# Mutating a nanobody against a PABC domain

The target is the PABC domain of polyadenylate-binding protein, cytoplasmic and nuclear, from Neurospora crassa.

Target sequence: GSFLQAQLATTQDPQAQKQIIGENLFPKIQAIQPALAGKITGMLLEMDNAELINLFEDDNALNVKVQEALAVYDEYLK

Starting nanobody, numbered sequentially along the chain: ELQLVESGGGLVQAGGSLTVSCAASGRTLSNYNMGWSRQAPGKERELVAVITMFGSTSYADTVKGRFTISRDNAKNTLYLQMNSLKPEDTAMYYCAAEDATDVDVTYWGQGTQVTVSG

Predicted structure:
């Protein structure tokens, strides 16, 4: 937790904050979905930053969102 | 178990430079976000620099442009290059590691003293 807050304090630009959040979310997403971590992280980053920070702090909620994103990705490939 | 040992602290004149190092053992640093914190007497511990497992860096405003954090995963070592040192930089400097997959777990070293004389 505290490292993310320190990193976000370095900028108020929401897009710069998304990059910081994405770098912190990626390893957690990769542990859930190794093959598609980059794609799923990119899909989730379209969410509001406040919601993304909540996902970072709640592993169960993150897993749910990763499964939802994976289902969307699978439908797209049909 | 991850263990962190800082070194390289010492006495330096204001305006001078110093590099402190943090050697890790027990686990590799590749899955950790790393940071340097400092604590001056009577003050709260302050996180002054962070480097993610992907190499992105962030700095407290008080050290921006003067301090550089870096990591060498092959040597399992974290560095802090401190330039243009001021007496206000005098503190015990601690290495910190945050498990990137479980951010509730933070490991700390025992610290290395940096003293900047005016």
């Amino acid at each position: 937790g505290s490292f993310l807050q320190a990193q976000l304090a370095t900028t108020q630009d929401p897009q710069a904050q998304k990059q910081i959040i994405g770098e912190n979310l990626f390893p957690k997403i990769q542990a859930i979905q190794p093959a598609l971590a980059g794609k799923i992280t990119g899909m989730l980053l379209e969410m509001d930053n406040a919601e993304l920070i909540n996902l970072f702090e709640d592993d169960n909620a993150l897993n749910v969102k990763v499964q939802e994103a994976l289902a969307v990705y699978d439908e797209y490939l049909k | 178990e991850l263990q962190l040992v800082e070194s390289g602290g010492g006495l330096v004149q204001a305006g001078g430079s110093l590099t402190v190092s943090c050697a890790a053992s027990g686990r590799t640093l590749s899955n950790y976000n790393m940071g340097w914190s400092r604590q001056a007497p009577g003050k709260e511990r302050e996180l002054v620099a962070v480097i993610t497992m992907f190499g992105s860096t962030s700095y407290a405003d008080t050290v921006k442009g003067r301090f550089t954090i870096s990591r060498d995963n092959a040597k399992n070592t974290l560095y802090l290059q401190m330039n243009s040192l001021k007496p206000e930089d005098t503190a015990m400097y601690y290495c910190a590691a945050e498990d990137a997959t479980d951010v509730d777990v933070t490991y700390w070293g025992q610290g290395t003293q940096v003293t900047v004389s005016g």

All structures and changes in binding here are computed predictions, not measurements.

## The three binding loops and their flanks

Do histidine in place of Asn33 and threonine in place of Val103 make this binder stickier? Asn33 lies against the target's Phe3, and Val103 against its Gly1 and Phe56.

Prediction: Yes, much stickier, and the mutant becomes the running best. His33 still meets target Phe3. Thr103 keeps the Phe56 contact, forms a backbone hydrogen bond with Gly1, and both touches and hydrogen-bonds to target Lys28. Threonine adds a hydroxyl to a valine-like shape, which may suit this partly polar spot, but either mutation could carry the gain.

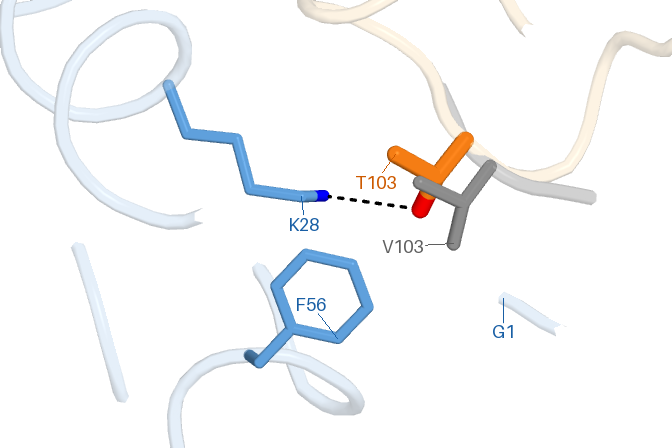
Threonine in place of Val103 beside target Gly1, Lys28 and Phe56, with the old side chain gray, the new one orange and target residues blue. Throughout, dashed lines are the polar contacts of just the one model drawn; the discussion ignores those that don't recur across predictions.

Would glycine in place of Asn31 and alanine in place of Thr57 make a stronger or a weaker candidate? Neither original binder residue touches the target consistently.

Prediction: Stronger, it seems, and both mutations are carried forward. The new residues make no lasting contact either, so the contacts do not explain the gain.

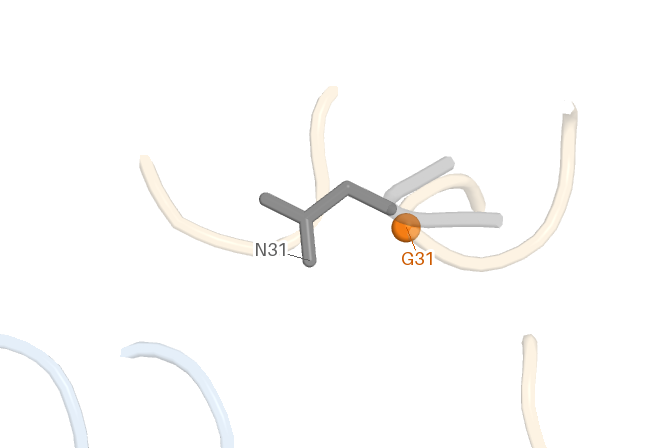
Glycine in place of Asn31, with no target residue near enough to draw.

What happens to binding with leucine in place of Gly35 and asparagine in place of Ser56? Gly35 only grazes target Phe3, while Ser56 hydrogen-bonds to target Glu23.

Prediction: Greatly reduced binding, so the running best stands. Leu35 reaches Phe3, Asn56 bonds to Glu23, and binder Ser58 gains contact with target Thr10. However, the binder's Leu47 and Val50 lose Phe3, and its Thr52 loses a hydrogen bond to Glu23. Larger side chains may be displacing useful neighbors at either site.

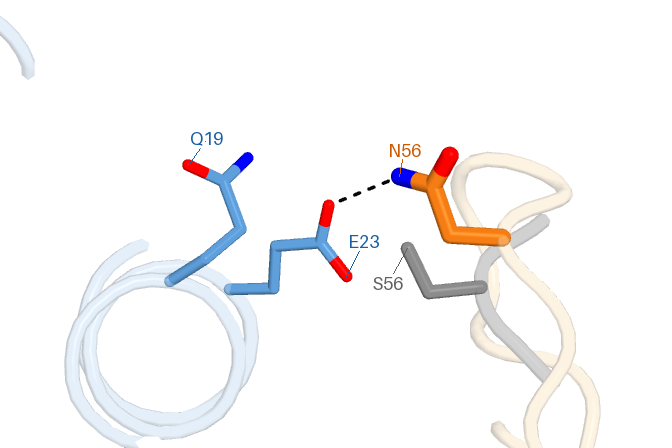
Asparagine in place of Ser56, near target Gln19 and Glu23.

Do threonine in place of Tyr59 and arginine in place of Ala100 strengthen the binder's hold? Tyr59 brushes target Thr10, and Ala100 rests on target Pro27.

Prediction: No, binding gets far weaker, and both are dropped. The mutant cannot be placed reliably on the target. A long, charged arginine may fit poorly where a methyl group met the proline ring, though losing the tyrosine could also matter.

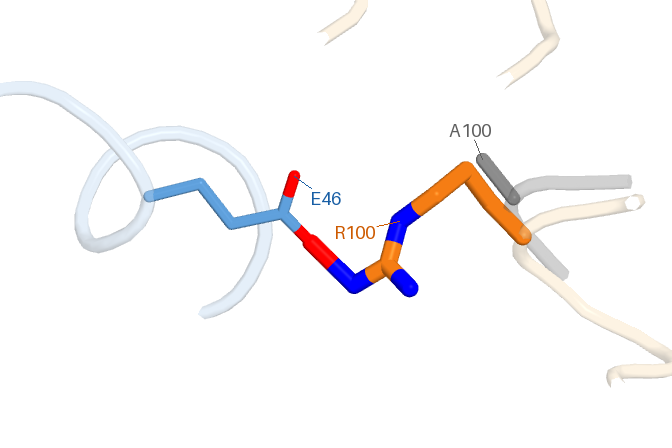
Arginine in place of Ala100, with target Glu46 and the earlier binder overlaid on the mutant's pose.

## Binder positions 33 and 103

Is binding worse or better with asparagine in place of His33 and valine in place of Thr103? His33 touches target Phe3, while Thr103 touches target Lys28 and Phe56 and hydrogen-bonds to the lysine.

Prediction: Far worse, and the reversal is not kept. Asn33 touches Phe3 and bonds to target Asn24. Val103 meets target Gly1 and Phe56 but leaves Lys28. The result supports the histidine and threonine pair without separating their roles.

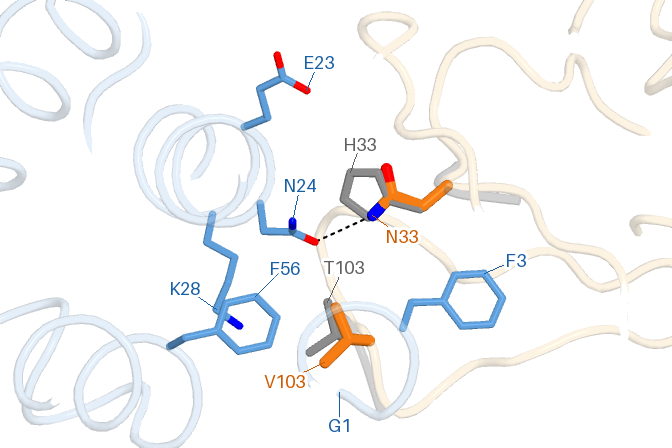
Valine in place of Thr103 and asparagine in place of His33, with target Gly1, Phe3, Asn24, Lys28 and Phe56.

Do asparagine in place of His33 and glycine in place of Thr103 make the binder stickier? The outgoing residues again contact the target's Phe3, Lys28 and Phe56.

Prediction: No, much less sticky, and neither is kept. Hydrogen bonds appear from Asn33 to target Asn24, from Gly103 to target Gly1, and elsewhere to target Ser2 and Lys28. Yet binder positions 33 and 96 lose Phe3, and position 103 loses Lys28 and Phe56. Extra hydrogen bonds apparently cannot replace that packing, and glycine may also loosen the loop.

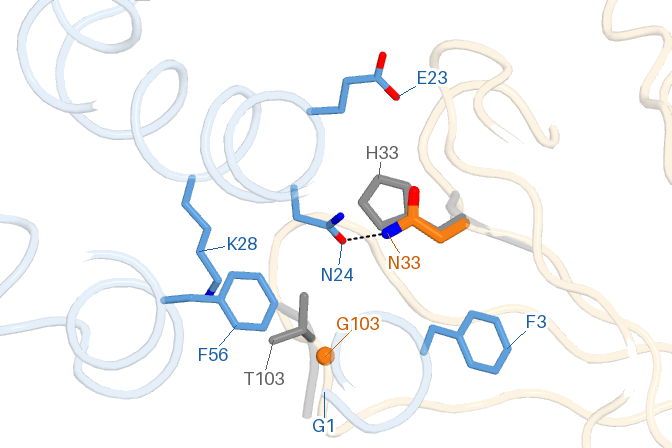
Glycine in place of Thr103 and asparagine in place of His33, with target Gly1, Phe3, Asn24, Lys28 and Phe56.

Would asparagine in place of His33 and isoleucine in place of Thr106 give a stronger or a weaker candidate? His33 sits against target Phe3, and Thr106 has no regular partner on the target.

Prediction: Weaker, it seems, so the running best is unchanged. Asn33 still touches Phe3, Ile106 skims target Ser2, and binder Asp102 comes near target Asp59, where like charges may repel. All three mutants restoring Asn33 lose ground, which suggests that histidine matters, although none changes it alone.

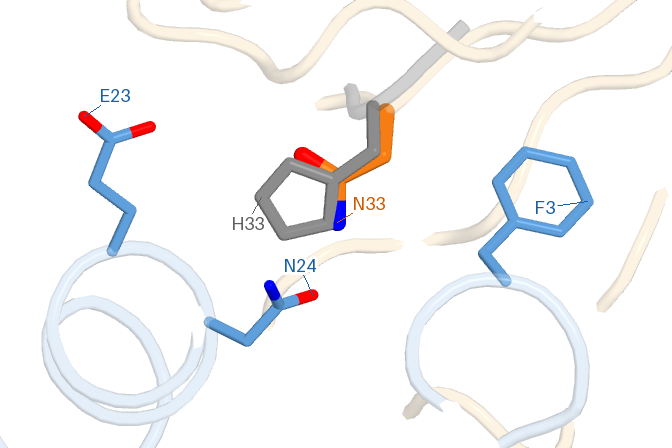
Asparagine in place of His33, near target Phe3, Glu23 and Asn24.

## The target helix bearing Glu23 and Pro27

What is the consequence for binding of isoleucine in place of Thr101, which leans on target Pro27?

Prediction: Essentially unaltered binding, and Thr101 stays. Ile101 touches the target's Pro27 and Ala31, and its backbone bonds to target Lys28, while binder Thr103 loses its own bond to that lysine. The gains and the loss may cancel.

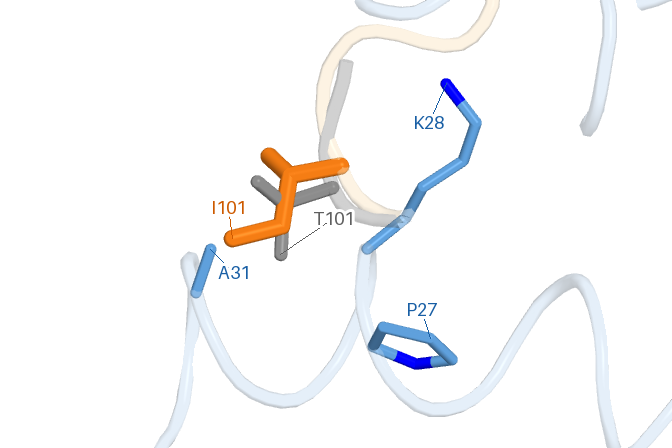
Isoleucine in place of Thr101, with target Pro27, Lys28 and Ala31.

Does arginine in place of Ser56, a hydrogen-bond partner of target Glu23, strengthen the binder's hold?

Prediction: No, binding gets weaker, and serine is retained. Arg56 lies against Glu23 and forms a salt bridge with it, while binder Thr106 gains a bond to the backbone of target Gly1. These contacts do not explain the loss. Perhaps immobilizing a long side chain and stripping water from its charge costs more than the salt bridge returns.

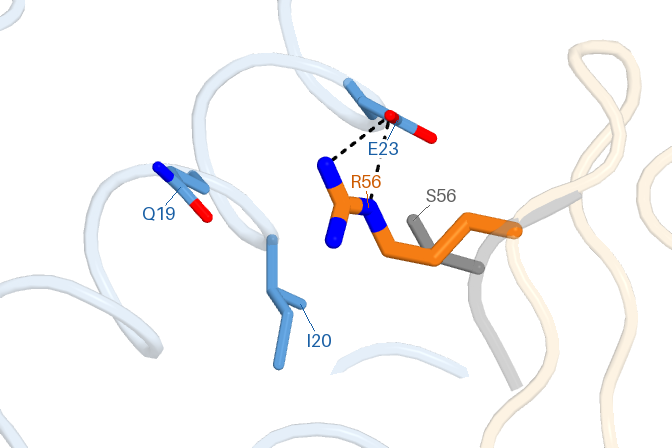
Arginine in place of Ser56, with target Gln19, Ile20 and Glu23.

## Around the target's Phe3

Is binding worse or better with valine in place of Ala96, which touches target Phe3?

Prediction: Neither; it is about the same, and Ala96 stays. Val96 maintains the Phe3 contact, while binder Thr101 gains target Ala31 and binder Leu47 loses target Ala6. There seems to be room for a slightly larger nonpolar group, but no reward for it.

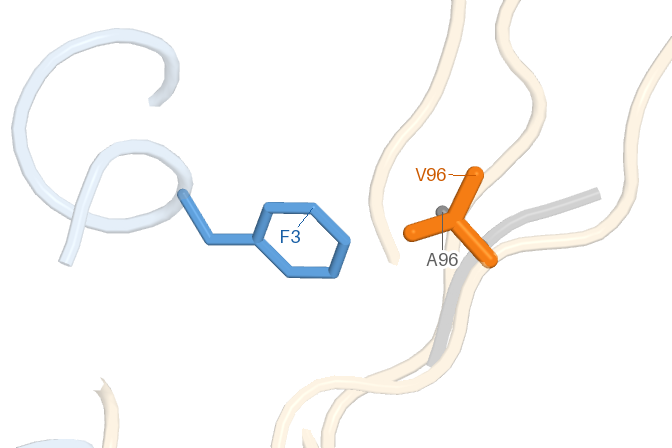
Valine in place of Ala96, beside target Phe3.

Does phenylalanine in place of Glu98, another residue lying against target Phe3, make the binder stickier?

Prediction: No, far less sticky, so Glu98 remains. No dependable bound arrangement emerges. Two aromatic rings can pack well together, but a rigid ring here may crowd the site, and it lacks glutamate's ability to accept hydrogen bonds from the nearby target backbone.

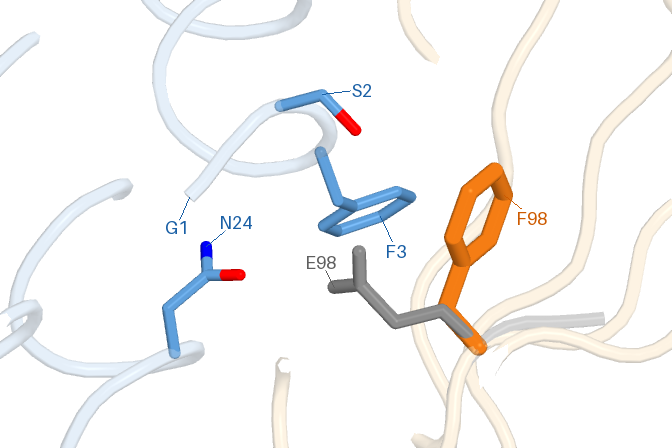
Phenylalanine in place of Glu98, with target Gly1, Ser2, Phe3 and Asn24.

Would serine in place of Val50 and tyrosine in place of Thr52 make a stronger or a weaker candidate? Val50 contacts the target's Phe3 and Gln7, and Thr52 hydrogen-bonds to its Glu23.

Prediction: Much weaker, it seems, and the pair is discarded. How this mutant would sit on the target is uncertain. Serine removes nonpolar surface, and tyrosine carries its hydroxyl much farther out than threonine does, so either could be responsible.

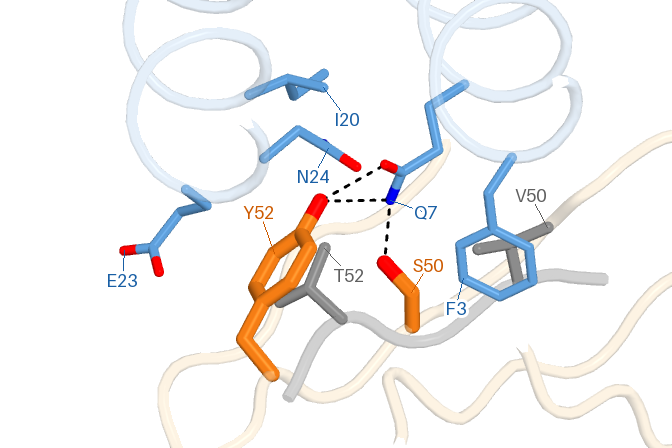
Tyrosine in place of Thr52 and serine in place of Val50, with target Phe3, Gln7 and Glu23.

How does binding respond to tyrosine in place of Val50 and valine in place of Ala96? Both original residues touch target Phe3, and Val50 also meets target Gln7.

Prediction: Sharply reduced binding, and neither is adopted. The new residues keep those contacts, but binder His33 loses Phe3, binder Leu47 loses target Ala6, and binder Thr103 loses its bond to target Lys28. Because Val96 alone is about neutral, the likely cause is the tyrosine, whose bulk may shift the target away from other partners.

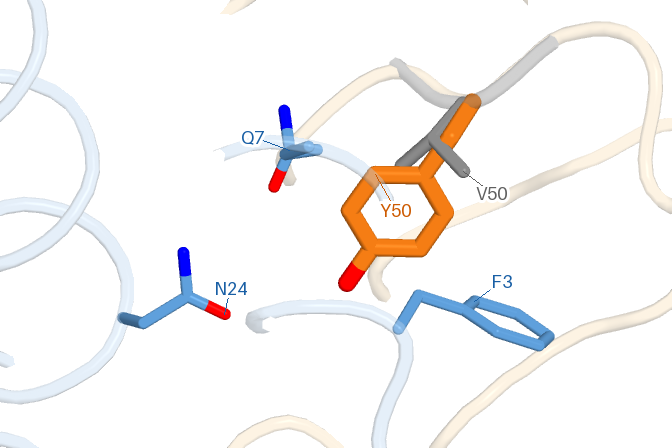
Tyrosine in place of Val50, with target Phe3, Gln7 and Asn24.

Do tyrosine in place of Gly35 and leucine in place of Met53 tighten the binder's hold? Gly35 scarcely reaches target Phe3, and Met53 rests against target Pro27.

Prediction: No, binding gets far weaker, and the running best stands. The modelled complex is too uncertain to give contacts. Together with the earlier Leu35 mutant, this hints that binder position 35 has little room, but both carry a second mutation.

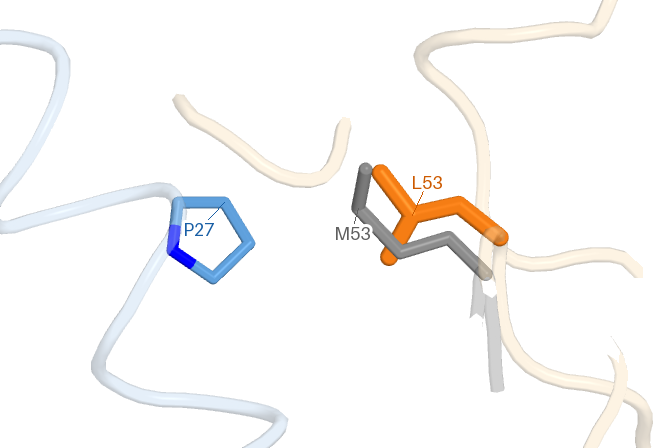
Leucine in place of Met53, beside target Pro27.

Is binding worse or better with arginine in place of His33 and leucine in place of Met34? His33 lies against target Phe3, which Met34 only brushes.

Prediction: Far worse, and both are set aside. The mutant has no trustworthy placement on the target. Arginine may be a poor substitute for a compact ring, while position 34 usually points into a nanobody's core, where a change could reshape the loop.

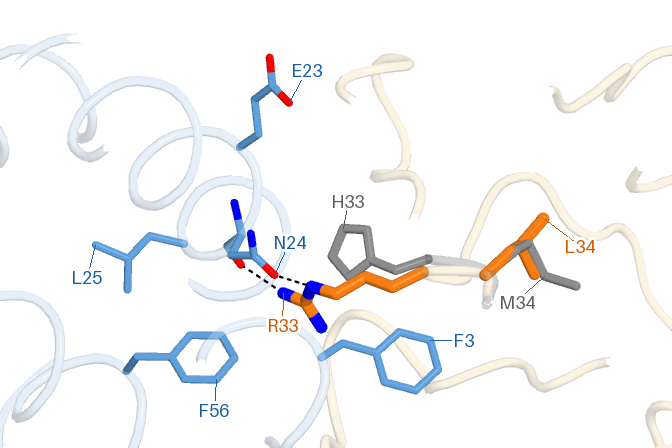
Arginine in place of His33 and leucine in place of Met34, with target Phe3, Glu23, Asn24, Leu25 and Phe56.

Does lysine in place of His33, on its own, make the binder stickier? The histidine's partner is again target Phe3.

Prediction: No, much less sticky, and His33 stays. The binder finds no convincing position on the target, and here the loss belongs to one mutation. A flexible, charged chain probably cannot replace histidine's flat ring beside a nonpolar phenylalanine.

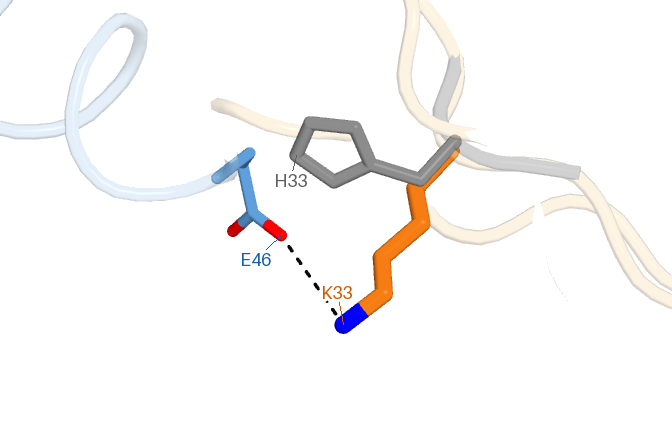
Lysine in place of His33, with target Glu46 and the earlier binder overlaid on the mutant's pose.

## Beside the target's Gln7 and Pro27

Would threonine in place of Ser58, which touches target Gln7, make a stronger or a weaker candidate?

Prediction: Stronger, it seems, and this mutant becomes the running best. Thr58 touches the same glutamine, so no new partner explains the gain. Its extra methyl group may improve the fit or steady the hydroxyl.

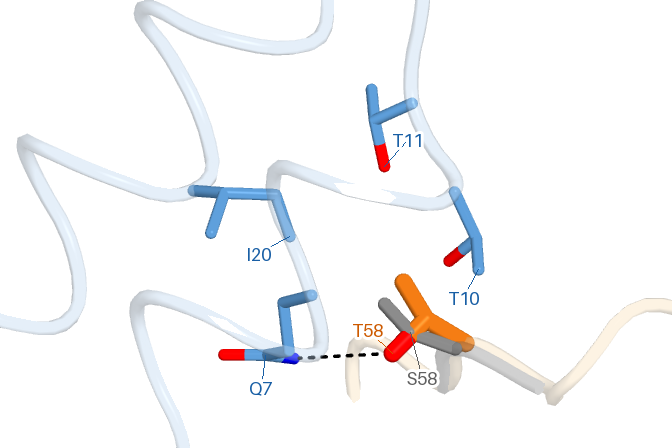
Threonine in place of Ser58, with target Gln7, Thr10, Thr11 and Ile20.

What do valine in place of Thr101 and lysine in place of Val105 do to binding? Thr101 rests on target Pro27, and Val105 makes no persistent target contact.

Prediction: Slightly enhanced binding, and both join the running best. Val101 keeps the Pro27 contact and adds a hydrogen bond from its backbone to target Lys28, while Lys105 finds no steady partner. Valine may suit the nonpolar proline ring, but isoleucine there is about neutral, and the small gain cannot be assigned to either mutation.

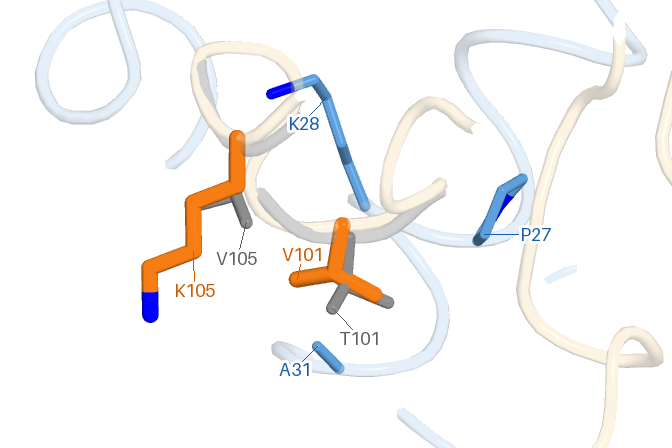
Valine in place of Thr101 and lysine in place of Val105, with target Pro27, Lys28 and Ala31.

## The whole interface

The best design overall carries Gly31, His33, Ala57, Thr58, Val101, Thr103 and Lys105. It is predicted to bind far better than the starting nanobody, and its interface is modelled with confidence.

Its sequence is: ELQLVESGGGLVQAGGSLTVSCAASGRTLSGYHMGWSRQAPGKERELVAVITMFGSATYADTVKGRFTISRDNAKNTLYLQMNSLKPEDTAMYYCAAEDAVDTDKTYWGQGTQVTVSG

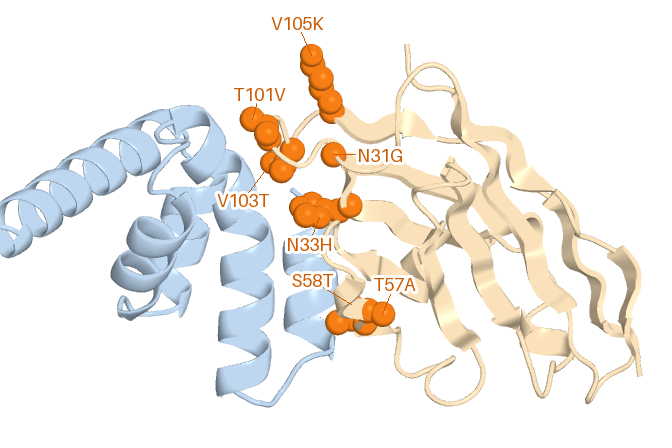
The final complex, with the target pale blue, the binder pale orange and side chains that differ from the start shown as orange spheres.

The predictions favor a binder that surrounds the target's Phe3 with His33, Leu47, Val50, Ala96 and Glu98. This calls for a compact ring at binder position 33, modest nonpolar side chains at 47, 50 and 96, and probably glycine at 35. In the final model, Glu98 also hydrogen-bonds to the target backbone at Gly1 and Phe3.

At polar sites, they favor short side chains with hydroxyls. The binder's Thr52 and Ser56 bond to target Glu23, and its Thr58 bonds to target Gln7 in the final model. Binder Thr103 fits against target Lys28 and Phe56 and makes a backbone bond to Gly1, though its hydrogen bond to the lysine does not persist. Nonpolar groups cover the neighboring helix surface, with binder Met53, Ala100 and Val101 on target Pro27, and binder Phe54 on target Glu23 and Phe26.

The predictions argue against lysine at binder position 33, arginine at 56, phenylalanine at 98 and, very likely, tyrosine at 50. Paired mutations also cast doubt on bulk at 35 or 52, arginine at 33 or 100, and glycine at 103. Overall, they favor small changes that preserve the fit around target Phe3 over added bulk or an extra salt bridge.